Editing a minibinder against a lactoylglutathione lyase family enzyme

We start with a helical minibinder of 92 residues, lying with its third helix across the strands of its target, a catechol 2,3-dioxygenase-like lactoylglutathione lyase family enzyme from Actinomycetes.

Here is the target, which may be one domain of the enzyme: MDSWPKGVGAITLFVEDLGAAKRFYQEVFDLPVMFEDEHSAVFHFGNTLINLLDVAEAPGLIGPATVAGPEAGSRVQFTIEVEDVDKTCAELVGRGVELLNGPMDRPWGVRTASFRDPAGHIWEIAS

And here is the starting binder: SRRFYDSEEMRRLISLAERFAEKRKERYGDAELAERAAELIRMAAETDSRNQERILLLMAYVKLEEILEEADDDEREDLEEIRSLIREVINQ

Modelled complex:
């Protein structure tokens, strides 16, 4: 029997404004769009696809479940390991990102900073 | 199997991907990436969500690109045919 899980192949992030989300991911992460159509934009983050999907498409994908509204708070944080958190923060701020917290030293021995994408998904950089 | 997603292009794609994985396993004894790509393609044919179909096909495409980096000339031709069909199905 093959073992699983074999890693996370794709993560779908529901967004209210696909155009704004796409531009943010292109400009902030400096990544090309792997695939796009009128409802989605896909980015390749190392071994994982990030699929930005217009929230209007969620019923067809996750029904009967629903997507939480923007006021529900956050249920997820993604972490990207970087070589130099302070340098990366300076670059992010220069690209227009408003930091949610950090840069700071964490009690568990790493340095972190975080920010939100336009839909409120939290990204953390760490070293 | 879903009738809305049961196209000639998808059936051809499944056949080519599975055949390619079989050839690699016979030749090298290990075809994990190719087998996974074929699995993803078959899963794409079985979902009734168009977004999920596209994501599964894109995941397969990435694995085929990894194989392409080390492929010899005859494998490149097979891989390009498979990758071209993936793009065709995704854009339907």
């Amino acid at each position: 029997m093959d073992s699983w899980p074999k890693g996370v192949g794709a993560i779908t992030l529901f967004v209210e404004d696909l155009g704004a989300a796409k531009r943010f991911y292109q400009e902030v992460f400096d990544l090309p769009v792997m695939f796009e159509d009128e409802h989605s934009a896909v980015f390749h983050f190392g071994n994982t696809l990030i699929n930005l999907l217009d929230v209007a498409e969620a019923p067809g994908l996750i029904g009967p479940a629903t997507v939480a509204g923007p006021e529900a708070g956050s249920r997820v944080q993604f972490t990207i390991e970087v070589e130099d958190v302070d340098k990366t923060c300076a670059e992010l701020v220069g690209r227009g990102v408003e930091l949610l917290n950090g840069p700071m030293d964490r009690p568990w021995g790493v340095r972190t900073a975080s920010f939100r994408d336009p839909a409120g998904h939290i990204w953390e950089i760490a070293s | 199997s879903r009738r809305f997603y049961d196209s000639e292009e998808m059936r051809r794609l499944i056949s080519l991907a599975e055949r390619f994985a079989e050839k690699r396993k016979e030749r090298y004894g290990d075809a994990e990436l190719a087998e996974r790509a074929a699995e993803l393609i078959r899963m794409a044919a079985e979902t009734d969500s168009r977004n999920q179909e596209r994501i599964l096909l894109l995941m397969a495409y990435v694995k085929l690109e990894e194989i392409l980096e080390e492929a010899d000339d005859d494998e490149r031709e097979d891989l390009e045919e498979i990758r071209s069909l993936i793009r065709e199905v995704i854009n339907q």

Let's walk along helix 3. Binder N51 hydrogen-bonds to the target's own N51 and touches target L53. Binder R54 forms a salt bridge with target D37 and leans on target F35. Then binder I55, L58, M59 and V62 cover a largely nonpolar patch that includes target M34, V42 and L49, while binder I90 reaches target F35 from helix 4.

All the structures and outcomes here are computed, with nothing measured by experiment. Edited positions always belong to the binder, and each design is made from, and compared with, the best so far, which we call the template.

1. We begin with R2K and R54K. Following these edits, the binder is predicted to hold the target about as tightly as the template. Position 2 sits in a loop with no lasting target contact. At 54, lysine keeps both the salt bridge to target D37 and the contact with target F35, so either long, positive side chain seems to serve. The template stays.

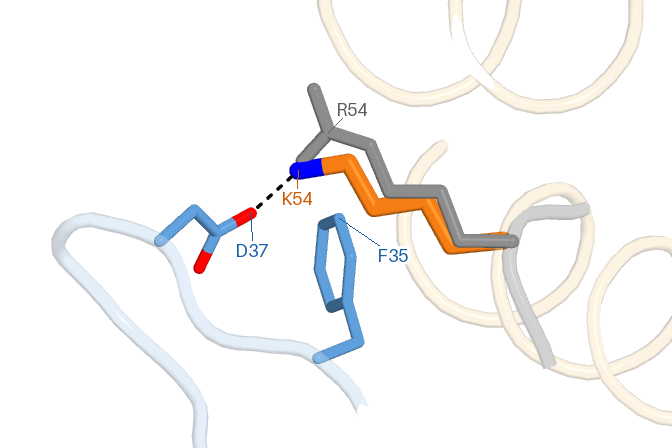
R54K beside target F35 and D37, with the old side chain in gray, the new one in orange and target residues in blue. Each close-up shows one of several predicted models, with close polar atoms joined by dashes; only those that persist from model to model count as bonds in the text.

2. N51E — predicted call: no real difference. Glutamate still touches target L53, but it gives up the hydrogen bond to target N51 and brings negative charge near target D37 and E57. Elsewhere, binder S49 gains a hydrogen bond to the backbone of target G60, and binder M59 leaves target L49. Gains and losses may cancel, and the edit is not kept.

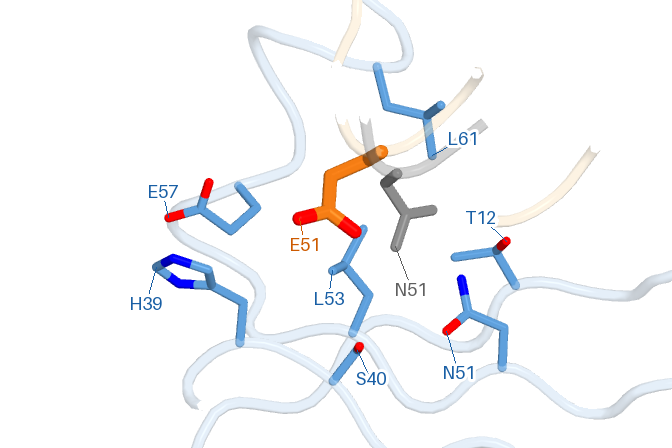
N51E among target H39, N51, L53 and E57.

3. Expected effect on affinity of S49Y with N51W: strongly detrimental. In the template, loop residue S49 only grazes target G60 and L61, while binder N51 makes its hydrogen bond nearby. The variant cannot be placed reliably on the target, so we have no new contacts to read. Two large aromatics may be more than this corner can hold, and both are dropped.

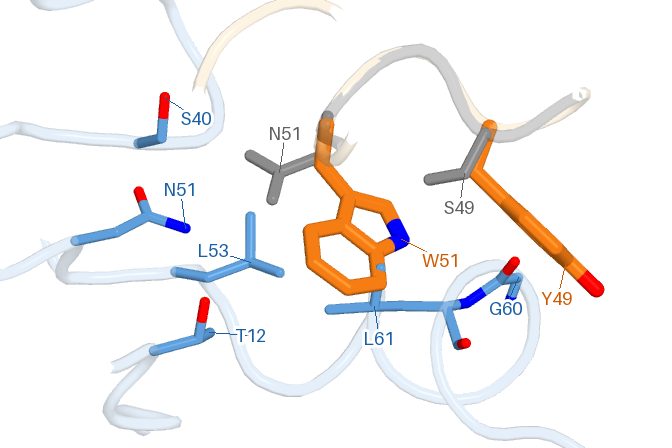
S49Y and N51W, drawn on the template's pose, near target N51, L53, G60 and L61.

4. According to the prediction, L58V with V62T makes the binder far worse at holding the target. On helix 3, L58 normally rests against target M34, F35 and V42, and V62 against target M34 and H44. No dependable binding arrangement emerges. Shortening one side chain and making the other more polar probably leaves this greasy patch poorly covered, though we cannot divide the blame. We keep neither.

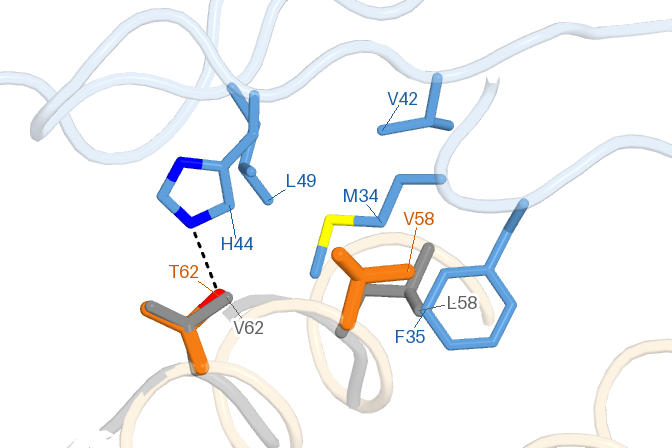
L58V and V62T with target M34, F35, V42, H44 and L49.

5. Following S49N and N51Q, the binder is predicted to bind much more tightly. From the loop, N49 hydrogen-bonds to the backbone of target G60, which serine only brushed. Q51 loses the bond to target N51 but lies against target L53 and E57. Binder I55 also gains target A10, V42 and L49, although binder M59 loses target L49. The pair may seat helix 3 more snugly, and this becomes our template.

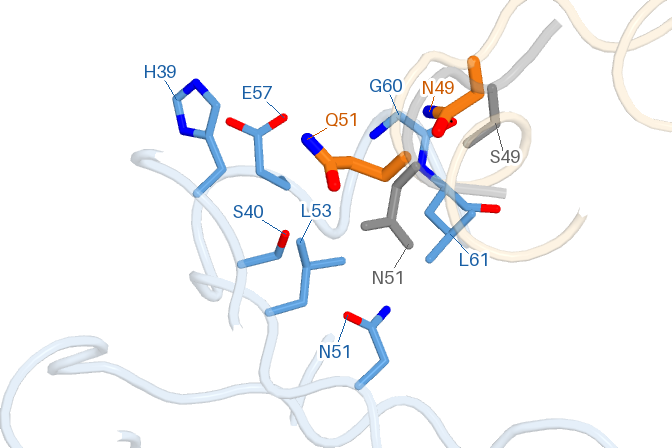
S49N and N51Q near target N51, L53, E57, G60 and L61.

6. Q51H — predicted call: better. Histidine keeps glutamine's contacts with target L53 and E57, reaches target H39, and adds a hydrogen bond to target E57. This is a lone edit, so we can give it the credit. A compact ring with polar nitrogens plausibly suits a site that offers both a leucine surface and a carboxylate. H51 joins the template.

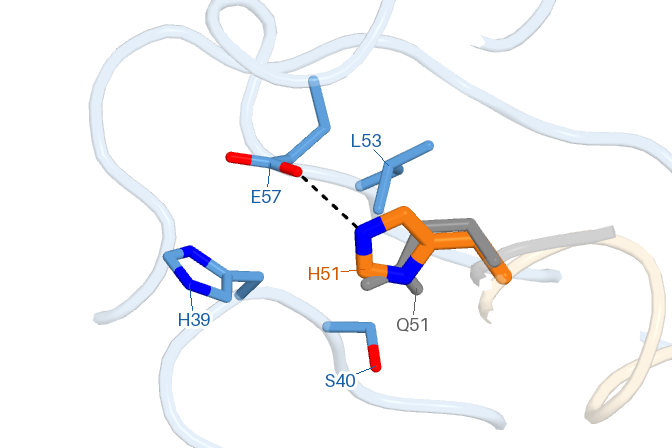
Q51H with target H39, S40, L53 and E57.

7. Expected effect on affinity of N49K, L58M and E66I together: strongly detrimental. The modelling finds no trustworthy placement. Lysine may forfeit the loop's hydrogen bond to target G60, and flexible methionine may fit target M34, F35 and V42 less well than leucine. Farther along helix 3, E66 only skims target N47 in the template. These possibilities cannot be separated, and all three edits are discarded.

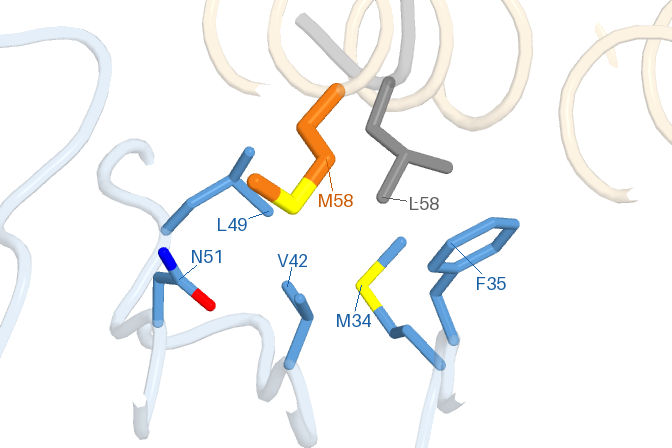
L58M among target M34, F35, V42, L49 and N51.

8. According to the prediction, combining R54Q, V62I and N91E makes the binder worse at holding the target. Q54 stays against target F35, but the salt bridge to target D37 becomes a hydrogen bond. I62 adds target M34 and L49 to its contact with target H44, and position 91 on helix 4 remains marginal. The lost charge pairing is a plausible cost, though crowding at 62 could also contribute. The template stands.

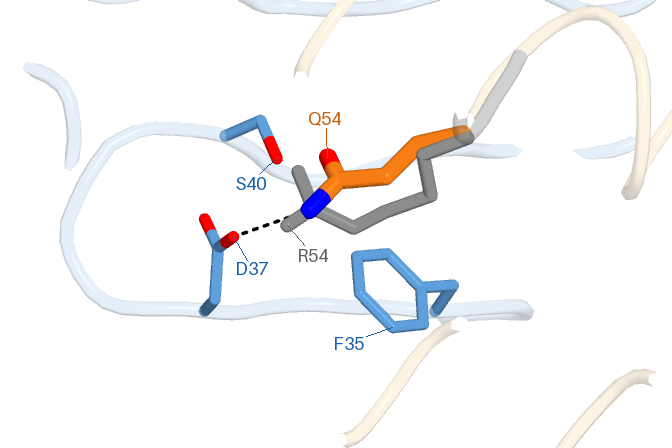
R54Q beside target F35, D37 and S40.

9. Following Q52E, I55E and N91L, the binder is expected to bind much less tightly, and its position on the target becomes uncertain. In the template, Q52 and N91 hardly reach the target, whereas I55 nestles among target A10, V42, L49 and N51. Burying a carboxylate in such mostly nonpolar surroundings is costly, which makes I55E our main suspect. Nothing is carried forward.

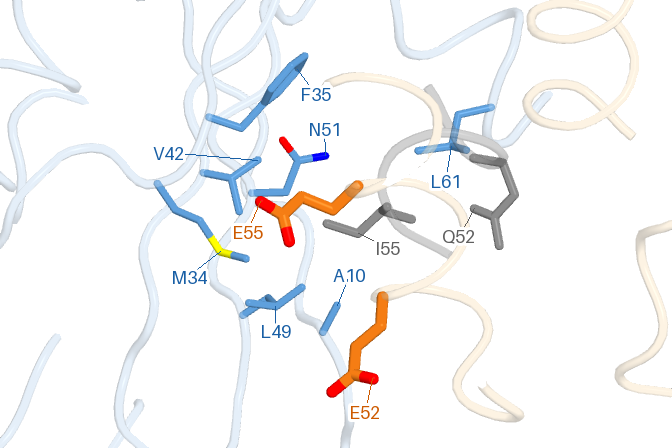
I55E and Q52E with target A10, V42, L49, N51 and L61.

10. E32W with M59Y — predicted call: far worse. E32, on helix 2, has no persistent target contact in this template, while M59 lies against target G9 and A10. Those tiny residues let methionine approach the target's backbone, where a rigid tyrosine ring may not fit. With no reliable model of this complex, that remains an inference. We drop both edits.

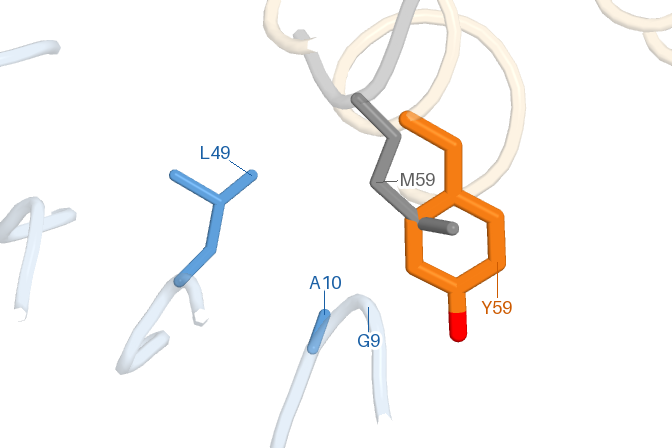
M59Y near target G9, A10 and L49.

11. Effect on affinity of I90V: essentially none expected. Valine is one carbon smaller than isoleucine, yet it still meets target F35 from helix 4. The contact apparently tolerates a slightly smaller branched side chain. With no clear gain, the template keeps I90.

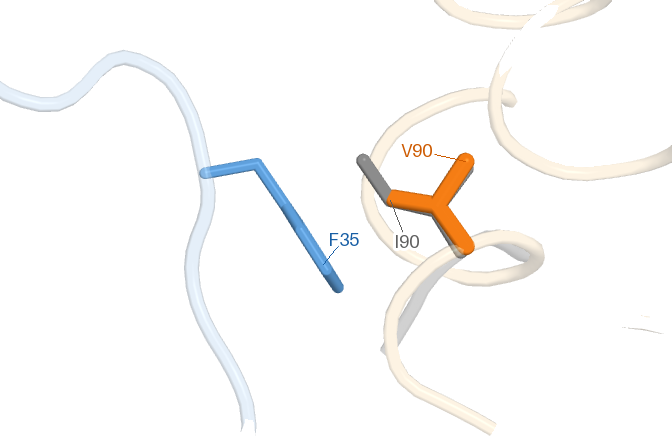
I90V beside target F35.

12. According to the prediction, the set R36Q, D73E and R87W makes the binder better at holding the target. None of the old side chains engages the target consistently. Now W87, on helix 4, lies against target F35, and Q36, on helix 2, just grazes target K6, while E73 stays uninvolved. The new aromatic contact is the likeliest explanation, although it is not tested alone. All three edits enter the template.

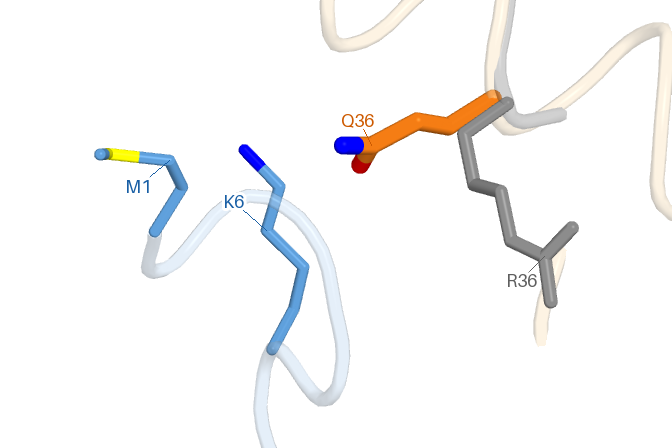
R36Q near target M1 and K6.

13. Following D48P and I55L, the binder is predicted to bind about as tightly as the template. Loop position 48 has no stable target contact either way. Leucine at 55 keeps target A10, L49 and N51 while losing target V42, which suggests that nonpolar bulk matters more here than the exact branching. We leave the template alone.

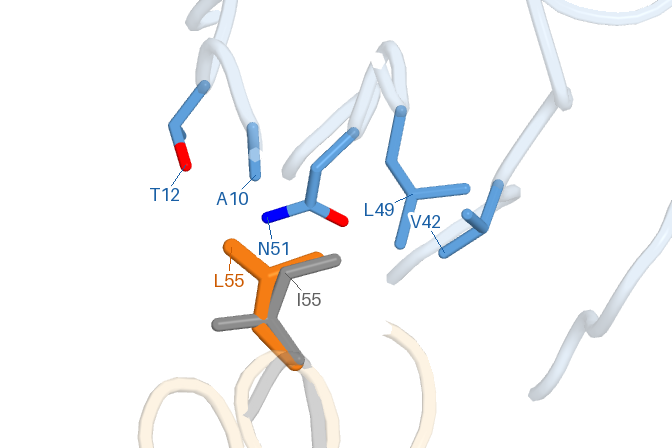
I55L among target A10, T12, V42, L49 and N51.

14. Q36R with N49G — predicted call: far worse. The restored arginine makes fuller contact with target K6, but glycine loses both the hydrogen bond to target G60 and the contact with target L61. Binder I55 also comes away from target A10, V42 and L49, the very contacts it gained in design 5. This suggests that N49 helps seat the neighbouring helix, though the edit is not isolated. Neither edit stays.

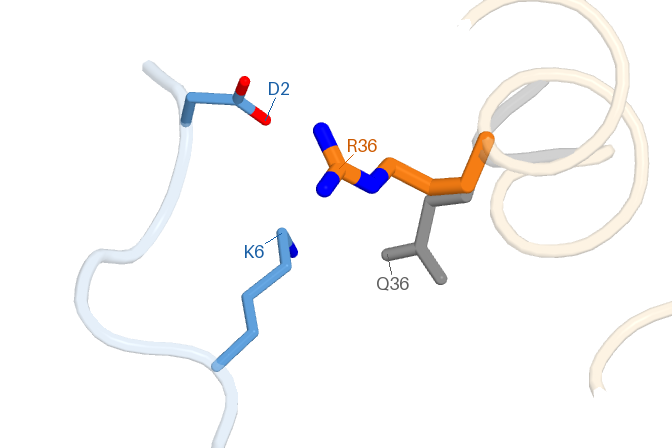
Q36R near target D2 and K6.

15. Expected effect on affinity of M59F with I90A: strongly detrimental. Phenylalanine keeps methionine's contact with target G9 but loses target A10, and alanine at 90 still reaches target F35. Such modest changes do not fully explain so large a drop. A ring may fit poorly at 59, echoing design 10, or alanine may bury too little surface. The template is unchanged.

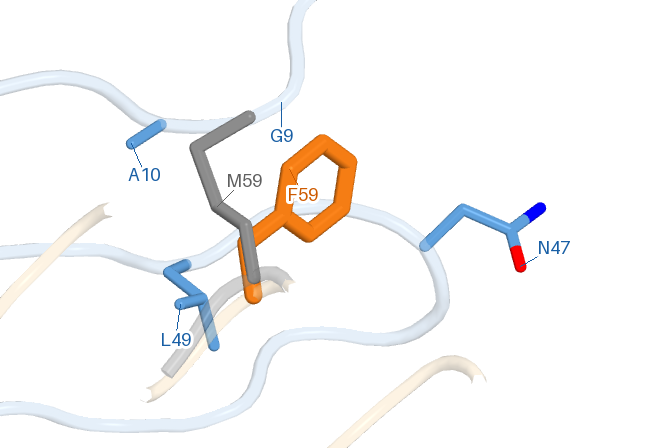
M59F with target G9, A10, N47 and L49.

16. According to the prediction, E18R makes the binder no better or worse at holding the target. This charge reversal is on helix 1, where neither side chain has a regular target partner, which probably explains the indifference. Elsewhere, binder V62 picks up target L49 and binder N49 slips off target L61. We keep E18.

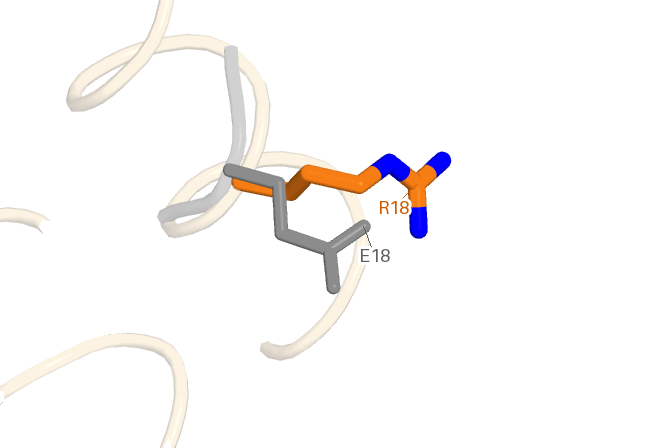
E18R, with no target residue close enough to draw.

17. Following Q52E, the binder is expected to bind about as tightly as the template. Glutamine and glutamate alike only brush target L61 from helix 3, so the charge probably stays in water. That supports our suspicion of I55E in design 9, although N91L was also present there. The template keeps Q52.

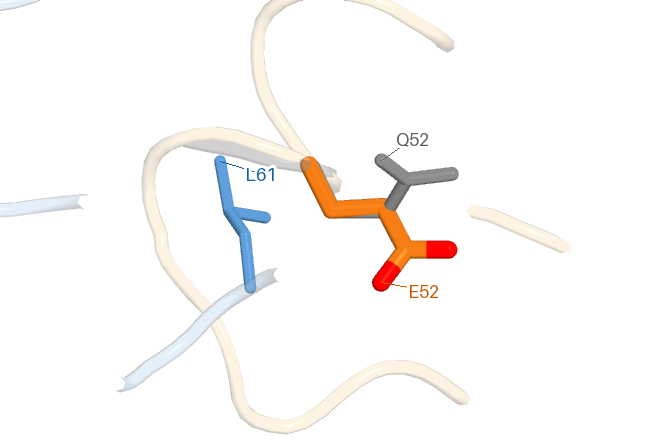
Q52E beside target L61.

The best overall is therefore design 12, predicted to bind far better than the start. It carries R36Q, S49N, N51H, D73E and R87W.

Here is its sequence: SRRFYDSEEMRRLISLAERFAEKRKERYGDAELAEQAAELIRMAAETDNRHQERILLLMAYVKLEEILEEADEDEREDLEEIRSLIWEVINQ

Its interface is modelled with confidence. It also shows salt bridges from binder E32 to target K6 and from binder R50 to target D37, and a hydrogen bond from binder R54 to target S40.

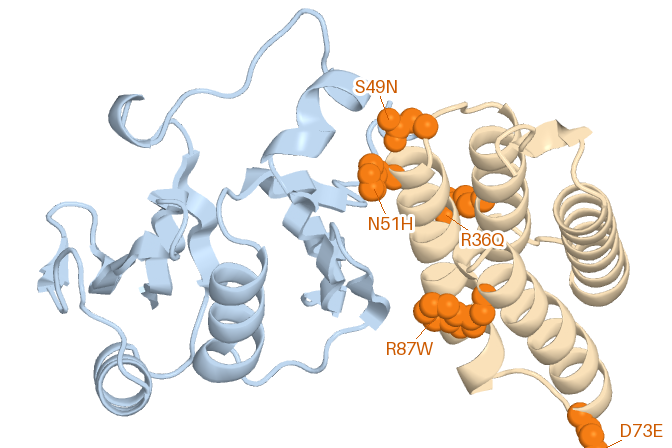
The whole final complex, with the target in pale blue, the binder in pale orange and side chains that differ from the start as orange spheres.

So what does this target want? The predictions favor a nonpolar face on helix 3, with binder I55, L58, M59 and V62 covering the target's strands, and leucine an acceptable alternative at 55. Around target F35, they favor further nonpolar cover from helix 4: isoleucine or valine at 90, and probably tryptophan at 87.

At the polar rim, they favor asparagine at binder position 49 for the backbone of target G60, histidine at 51 for target L53 and E57, and arginine or lysine at 54 for target D37.

The warnings are less certain, because they come from combined edits. Still, the predictions steer us away from binders with a charge at 55, aromatic rings at 59, paired bulky aromatics at 49 and 51, glycine or lysine at 49, a neutral residue at 54, or a smaller, more polar pair at 58 and 62.